The site on this Streptomyces MarR family transcriptional regulator poses a problem of mixed chemistry. Its strands expose aromatic rings and valines around a turn of two glycines, while arginine, lysine and threonine side chains lie close by. A binder has to cover the nonpolar surface without stranding those polar groups away from water or a partner.

Target sequence: MTSPAMRPRELPFSANLMRQLLEETADLPGADYRVLSFYVTAVPLGETVRETAKKVAGTVKITEGTVSKSIGRLVANGWLFTAYRVGGVPFYRAGDRVLELAATDDDQVEQPLATVSHLPTRGVGDE

Starting minibinder, 63 residues: DDLSDEPYSVEELIELADLAVDAFKSGLLTRERAKELVERYRNLARSEEAEEYFRRYMRILNQ

In silico complex, binder last:
Amino acid sequence: MTSPAMRPRELPFSANLMRQLLEETADLPGADYRVLSFYVTAVPLGETVRETAKKVAGTVKITEGTVSKSIGRLVANGWLFTAYRVGGVPFYRAGDRVLELAATDDDQVEQPLATVSHLPTRGVGDE
Amino acid sequence: DDLSDEPYSVEELIELADLAVDAFKSGLLTRERAKELVERYRNLARSEEAEEYFRRYMRILNQ
Repeated sequence: MTSPAMRPRELPFSANLMRQLLEETADLPGADYRVLSFYVTAVPLGETVRETAKKVAGTVKITEGTVSKSIGRLVANGWLFTAYRVGGVPFYRAGDRVLELAATDDDQVEQPLATVSHLPTRGVGDE
Repeated sequence: DDLSDEPYSVEELIELADLAVDAFKSGLLTRERAKELVERYRNLARSEEAEEYFRRYMRILNQ
């Protein structure tokens, strides 16, 4: 089924954001970065990821129990946010800590490609 | 948490119904429960523009 709510995807991450997330989650179990990476790369950061945790587990090749515990830690630490519960089934988006880091990256994405004298700007791809 | 205390836009109600269908497809909701949720969101939306979406979701759930 194709939903009209499915929009052209904007990939919300950069290499720098992902390195920061790796560093900021280093004290958490290793699976947590893997799970977080799925949510950060799937949709624009402010949007709800429309995958159940069960499907995420299949995608990242980690057991459902491990993903559930990983999500619990990520939510508790502000890396994920429970955006909706539908019939008790939770759906998540990137948490406020990710959004704060990404605001700095947004400046980077524009500036390196938008210098006056040079290459096509990153903005050509952002549209 | 169904977020029933907050006013929802028609677009948000369509999204919630879509998520109910996705949860059903994942095996996390029964067909009956997903239909109940979609009907609830449909009734809250009260929108002719949105009816096409809710009918489509109900067709999927009625299979």

In the starting model, the binder's first helix runs across target Tyr84, Arg50, Val86 and Phe91 and ends near target Thr52 and Lys54. Each mutant is compared with the parent sequence, meaning the best binder design up to that point. All structures, and all gains, losses and ties in binding, are computed rather than measured.

## Mutant 1: R56S

Binder Arg56 lies in the third helix and has no lasting contact with the target. With serine here, predicted binding is essentially unchanged, and the parent sequence is kept. Serine makes no steady contact either, so the interface probably has little use for this side chain.

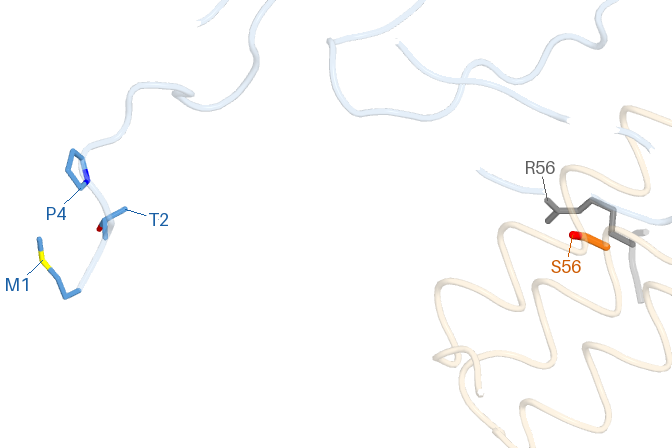
R56S is shown with target Met1, Thr2 and Pro4, with the old side chain gray, the new one orange and target residues blue. Throughout, dashed lines are the polar contacts of just the one model drawn; the discussion ignores those that don't recur across predictions.

## Mutant 2: A20D/Y57N

Ala20, in the binder's first helix, just grazes target Val86, while Tyr57 in its third helix has no steady target partner. The double mutant ranks far worse and is dropped. It cannot be placed on the target with confidence, so there are no new contacts to read. Aspartate may bury a charge beside the valine, or losing the tyrosine may disturb the binder's fold, but the two effects cannot be separated.

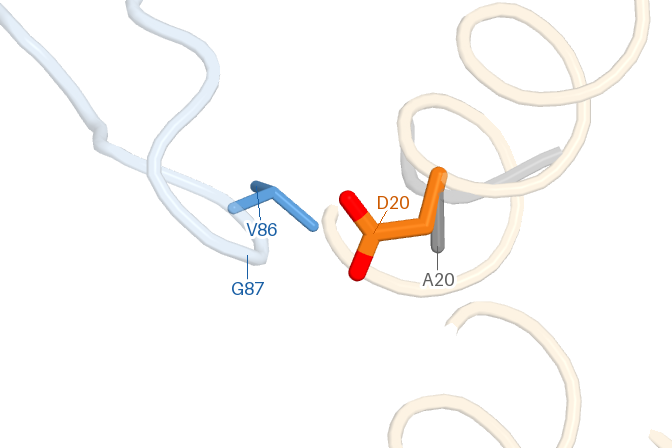
A20D, laid onto the parent's pose, appears with target Val86 and Gly87.

## Mutant 3: E6R/L16M

Glu6 sits in the binder's opening loop without a steady target contact, and Leu16 in the first helix rests against target Tyr84. Predicted binding is stronger, and this mutant becomes the parent sequence.

Met16 still lies against the tyrosine, and Arg6 brushes it. The binder also shifts: its Glu15 gains a hydrogen bond to target Tyr84 and its Leu37 meets target Gly87, while its Ser26 stops packing against target Thr52. A better fit around the tyrosine may be the reason, though neither mutation can be credited alone.

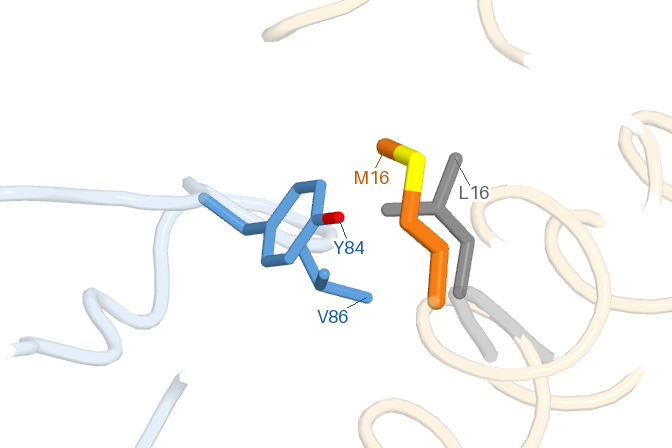
L16M is shown beside target Tyr84 and Val86.

## Mutant 4: R6E/Y8M

Both positions are in the binder's opening loop, where Arg6 skims target Tyr84 and Tyr8 packs against it. The pair is predicted to weaken binding and is not kept. Neither new residue holds a target contact. Binder Leu37 also leaves target Gly87, although the first helix gains contacts with target Thr48 and Thr52. Uncovering the target's tyrosine is a plausible cost, but with Tyr8 also changed, this does not isolate the value of Arg6.

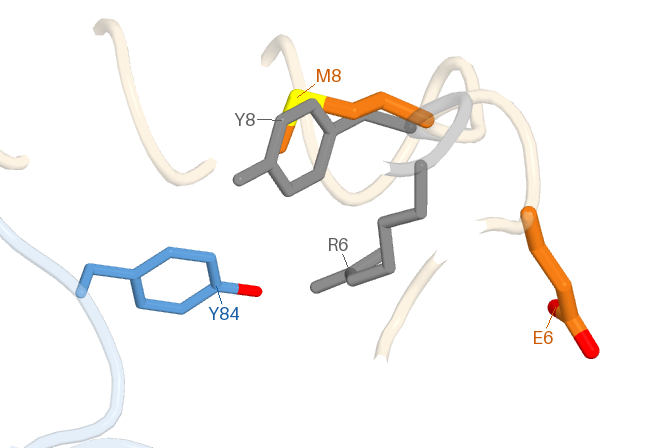
R6E/Y8M is shown with target Tyr84, with the old binder laid onto the new pose.

## Mutant 5: S26D

At the end of the binder's first helix, Ser26 hydrogen-bonds to target Thr52 and, through its backbone, to target Lys54. Aspartate gives higher predicted affinity and is carried forward. It keeps both bonds and adds packing against the threonine, while binder Leu28 settles against the lysine. The snugger fit probably helps, and a negative charge may suit the neighborhood of target Lys54 and Lys55, though no salt bridge is modelled.

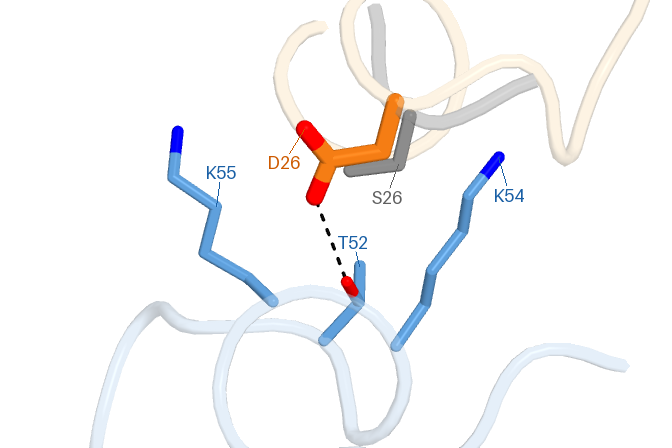
S26D is shown with target Thr52, Lys54 and Lys55.

## Mutant 6: E15D

Glu15 in the first helix links two target residues, forming a salt bridge with Arg50 while packing against and hydrogen-bonding to Tyr84. The mutant is expected to be a far weaker binder, so glutamate stays. Asp15 retains the salt bridge and lies against the arginine, but loses both contacts with the tyrosine. One methylene shorter, it apparently cannot span the two. Conserving a charge does not necessarily conserve a residue's role.

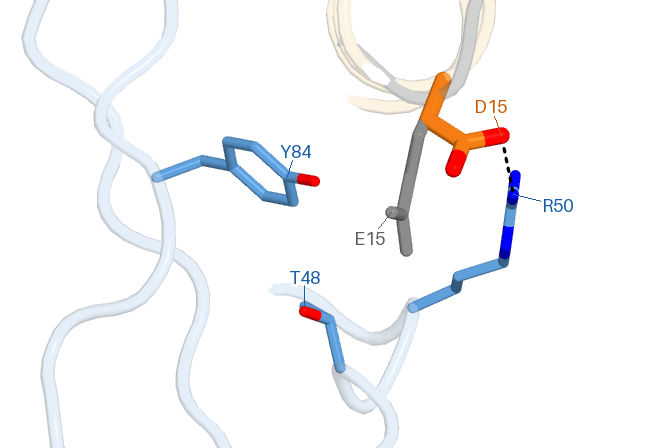
E15D appears among target Thr48, Arg50 and Tyr84.

## Mutant 7: R33P

Arg33, in the binder's second helix, makes only glancing contact with target Gly87. Proline ranks worse and is set aside. It has no steady target contact, but so small a loss hardly explains the result. More likely, proline strains the helix, since its ring restricts the backbone and leaves no amide hydrogen to donate.

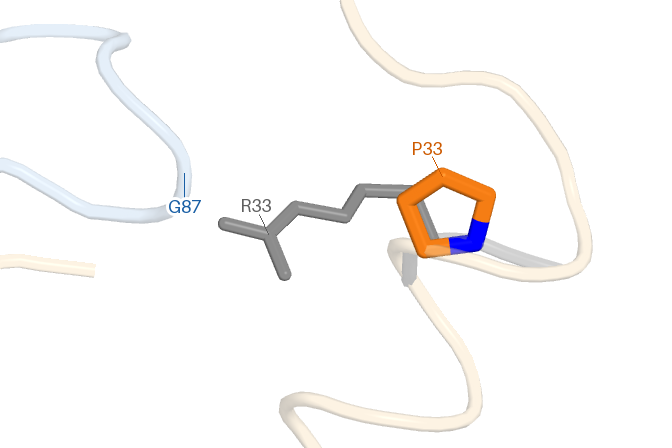
R33P is shown near target Gly87.

## Mutant 8: D26P

Binder Asp26 has hydrogen bonds to target Thr52 and Lys54 and also packs against the threonine. Predicted affinity is lower with proline, and aspartate remains. Pro26 loses both bonds and only brushes the lysine, which binder Leu28 no longer packs against. This end of the helix seems to need hydrogen bonding and a backbone shape that proline does not supply.

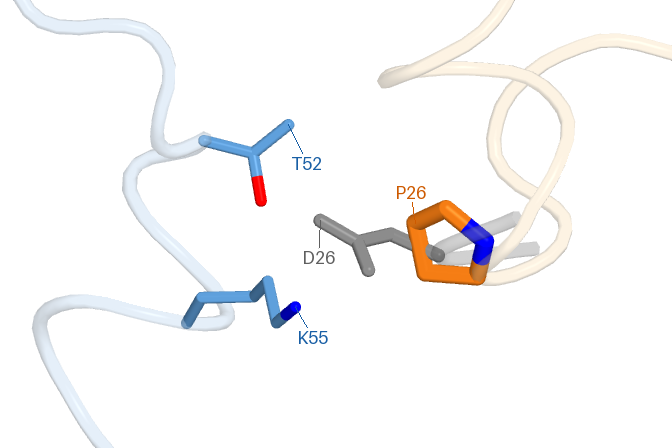
D26P is shown with target Thr52 and Lys55.

## Mutant 9: D22I

Asp22, in the binder's first helix, scarcely reaches target Arg50. The mutation is predicted to strengthen binding and joins the parent sequence. Ile22 packs against target Arg50 and Phe91, while binder Glu15 adds packing on that arginine and binder Asp2 on target Gly87. The likely gain is buried nonpolar surface. Arginine has a hydrocarbon stem as well as a charged tip, so a hydrophobic neighbor can serve it better than a poorly placed acid.

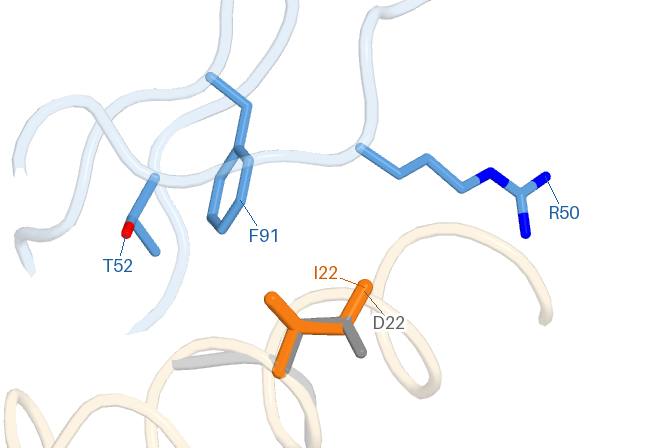
D22I appears with target Arg50, Thr52 and Phe91.

## Mutant 10: D18W

One helical turn earlier, binder Asp18 forms a salt bridge with target Arg50. Tryptophan ranks about level with the parent sequence and is not adopted. The bridge is gone, and the large ring only grazes the arginine. This ion pair may be worth little, perhaps because water competes for it and binder Glu15 already pairs with the same charge.

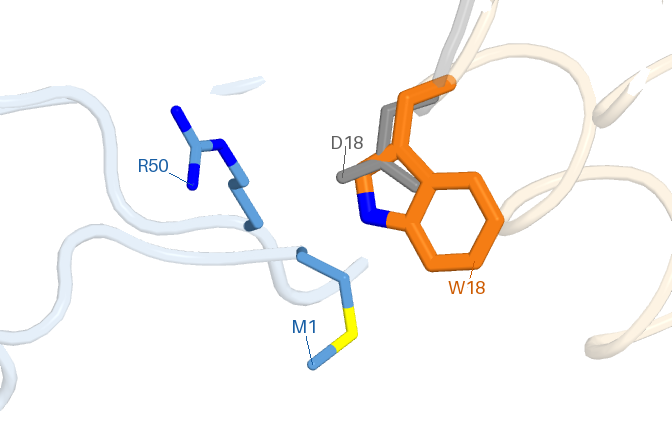
D18W is shown with target Met1 and Arg50.

## Mutant 11: E15I

Binder Glu15 now packs against target Arg50 and Tyr84, with a salt bridge to the first and a hydrogen bond to the second. Isoleucine leaves predicted affinity about the same, and the parent sequence stands. Ile15 gives up both polar interactions but packs against both residues, and binder Met16 reaches target Val86. Set beside E15D, this suggests that contact with the tyrosine matters more here than charge.

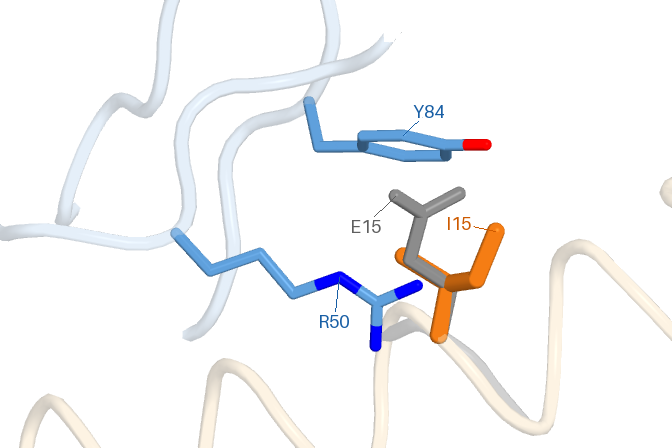
E15I is shown with target Arg50 and Tyr84, with the old binder laid onto the new pose.

## Mutant 12: L19M

Binder Leu19 sits at the center of the interface, touching target Arg50, Tyr84, Val86 and Phe91. Predicted binding holds steady with methionine, so leucine is retained. Met19 reaches the same four residues, although binder Glu12 slips off the tyrosine and binder Ile22 off the phenylalanine. A flexible hydrophobic chain of similar size appears to fill this space about equally well.

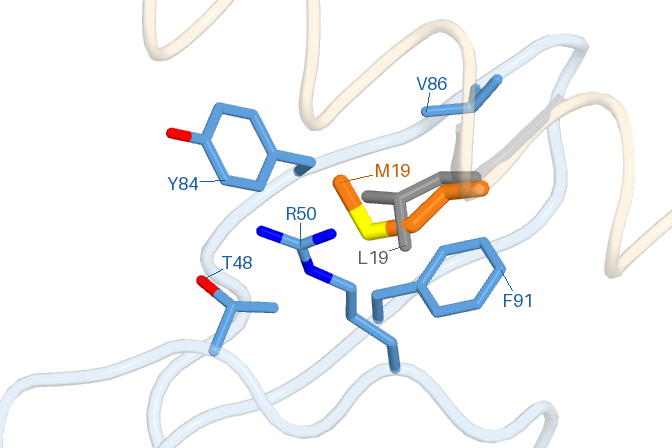
L19M is shown among target Thr48, Arg50, Tyr84, Val86 and Phe91.

## Mutant 13: E15Q/R33M

These mutations remove two binder charges: Glu15, which spans target Arg50 and Tyr84, and Arg33, which lightly touches target Gly87. The ranking hardly moves, and neither is carried forward. Gln15 packs against and hydrogen-bonds to both partners, Met33 has no steady contact, and binder Glu12 leaves the tyrosine. Glutamine has glutamate's reach, which fits the idea that position 15 can do without a charge.

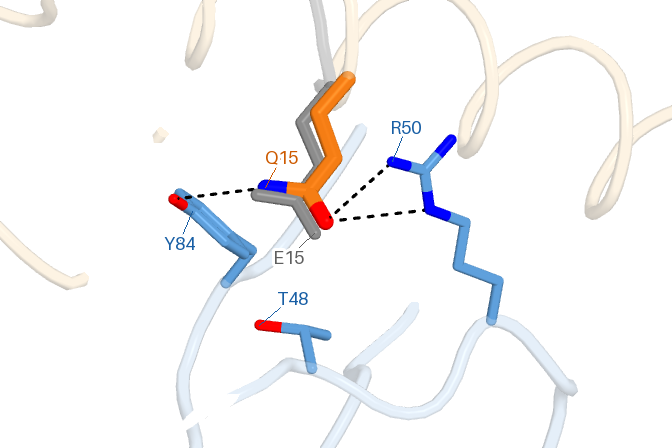
E15Q appears with target Thr48, Arg50 and Tyr84.

## Mutant 14: E12W/D26H

Near opposite ends of the binder's first helix, Glu12 rests on target Tyr84 and Asp26 bonds to target Thr52 and Lys54. Together the mutations give weaker predicted binding and are discarded.

Both new residues keep the old contacts, and His26 adds one with target Lys55. Binder Asp2, however, loses its hold on target Arg85, Val86 and Gly87. That loss, the missing negative charge near the lysines or the bulk of tryptophan could each contribute, and the contacts do not settle which.

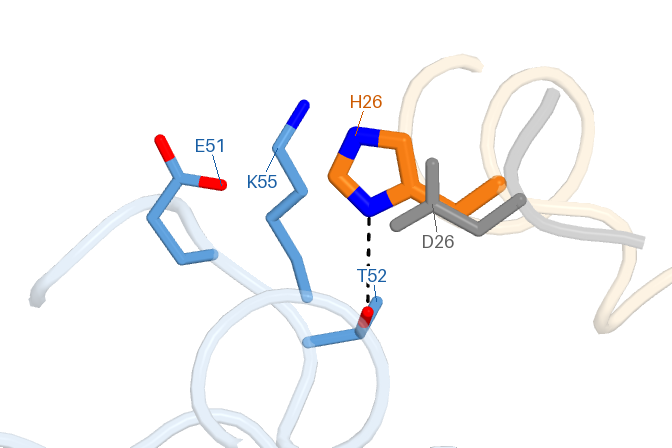
D26H is shown with target Glu51, Thr52 and Lys55.

## Mutant 15: A20K

Binder Ala20, with its faint contact to target Val86, now changes alone. Predicted affinity is far lower, and alanine stays. Lys20 and binder Met16 both pack against the valine, but binder Asp2 loses contacts with target Gly87 and Gly88, and binder Glu12 with target Tyr84. A long, charged side chain probably fits poorly in this tight, nonpolar spot. A20D/Y57N is consistent with the same preference for a small, uncharged residue.

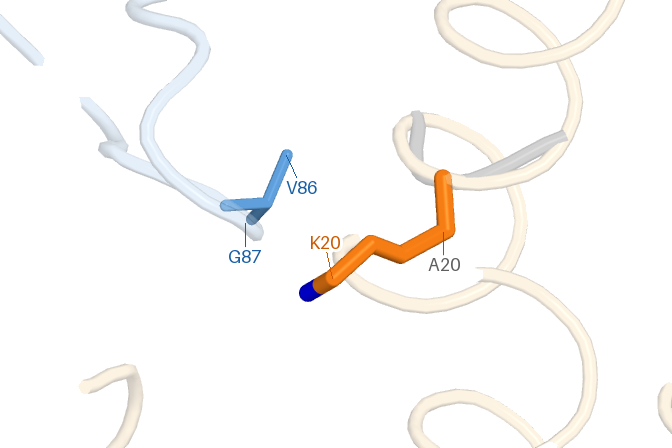
A20K is shown beside target Val86 and Gly87.

## Mutant 16: M16H/L28M

Binder Met16 lies against target Tyr84, and Leu28, in the loop after the first helix, touches target Thr52, Lys54 and Val89. This mutant is expected to be a weaker binder and is not retained. Both replacements keep their partners, and His16 adds target Val86. Yet binder Glu15 loses its hydrogen bond to the tyrosine and its packing on target Arg50, and binder Glu12 leaves the tyrosine. The stiffer, more polar histidine may unsettle this cluster, though Met28 could share the blame.

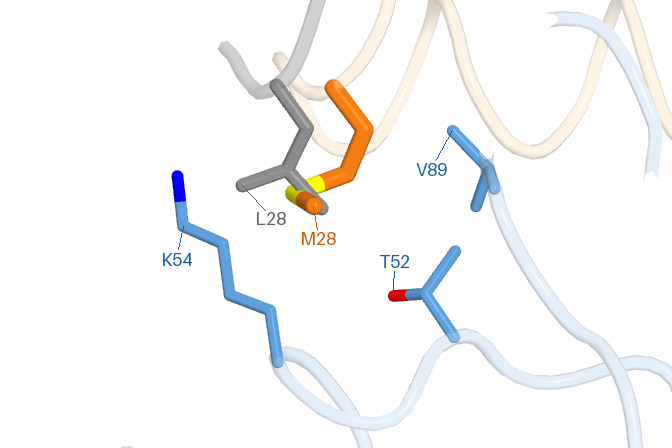
L28M appears with target Thr52, Lys54 and Val89.

## Mutant 17: L19Y

An aromatic ring replaces binder Leu19 amid target Arg50, Tyr84, Val86 and Phe91. Predicted binding is comparable, and the parent sequence is unchanged. Tyr19 keeps all four contacts and adds target Thr48, while binder Met16 gains target Val86. In exchange, target Tyr84 loses packing from binder Glu12 and its hydrogen bond with binder Glu15. There seems to be room for the ring, with gains and losses roughly cancelling.

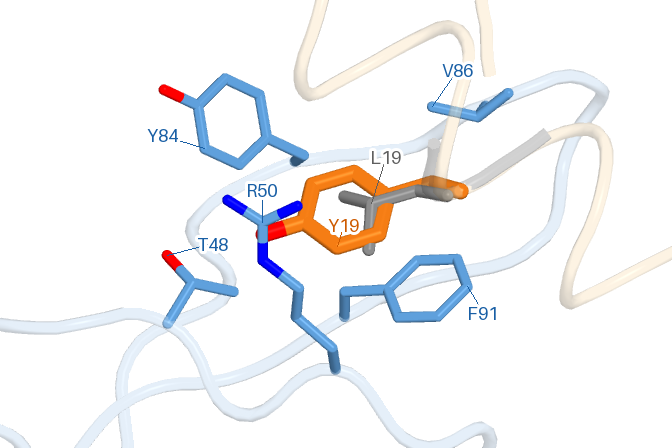
L19Y is shown among target Thr48, Arg50, Tyr84, Val86 and Phe91.

## Mutant 18: Y41V

Tyr41, in the binder's second helix, leans on target Val86. Valine ranks about the same and is not taken up. It has no steady target contact, and binder Asp2 loses contacts with target Val86 and Gly87. Binder Met16 now touches target Val86, which may compensate, or the lost contacts may simply be peripheral.

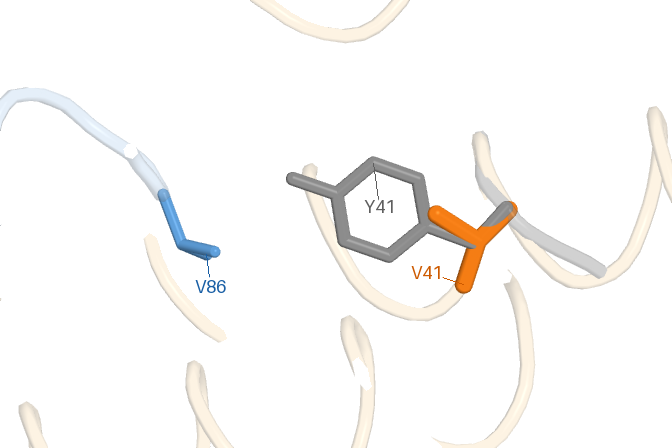
Y41V is shown with target Val86.

## Mutant 19: D18E/E36R

Binder Asp18 pairs with target Arg50, while Glu36 in the second helix has no regular target partner. Predicted affinity shows no clear change, so the parent sequence is kept. Glu18 preserves the salt bridge and adds packing on the arginine, and Arg36 stays out of the interface. Binder Met16 gains target Val86, while binder Asp2 loses packing along target Arg85 to Gly87. As with D18W, position 18 appears tolerant.

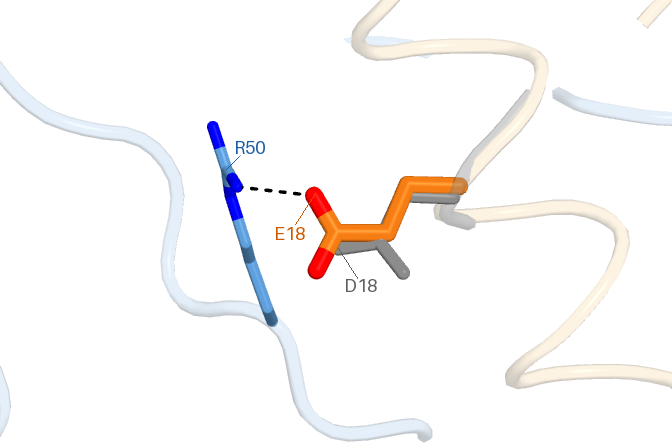
D18E is shown beside target Arg50.

## What the predictions favor

The best design carries E6R/L16M/D22I/S26D, and its predicted binding is far stronger than that of the starting design.

Final sequence: DDLSDRPYSVEELIEMADLAVIAFKDGLLTRERAKELVERYRNLARSEEAEEYFRRYMRILNQ

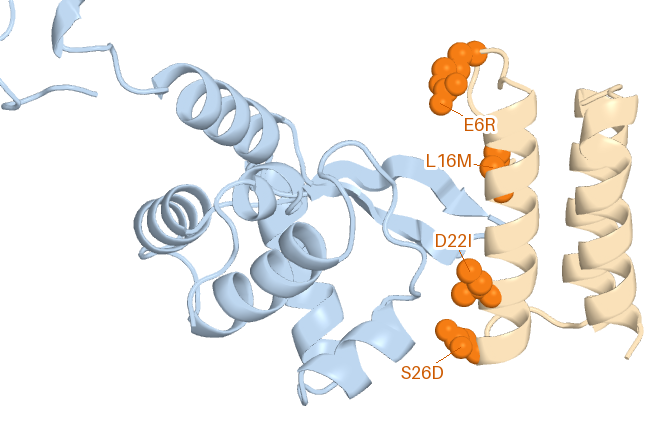
The final complex is shown with the target pale blue, the binder pale orange and the side chains that differ from the start as orange spheres.

The predictions favor an interface carried by the binder's first helix, with a largely hydrophobic face over target Tyr84, Val86, Phe91 and the stem of Arg50. Binder position 19 is its center and accepts leucine, methionine or tyrosine, while position 22 does better with isoleucine than aspartate. Position 15 needs a side chain that reaches target Tyr84 as well as Arg50, as glutamate, glutamine and isoleucine all do. Binder Arg6 and Met16 are favored as a pair around the same tyrosine.

At the end of that helix, the models favor aspartate at position 26, hydrogen-bonded to target Thr52 and close to the target's lysines. Binder Ala23, Leu28 and Leu29 cover target Val89, though their individual contributions are untested. Binder positions 18, 41 and 56 tolerate the replacements tried.

The changes to avoid, by these predictions, are a charged or long residue at position 20, aspartate at 15, and proline at 26 or 33. Stripping the opening loop's contacts from target Tyr84 also looks unfavorable. Around target Arg50, reach and close packing appear to count for more than an opposite charge.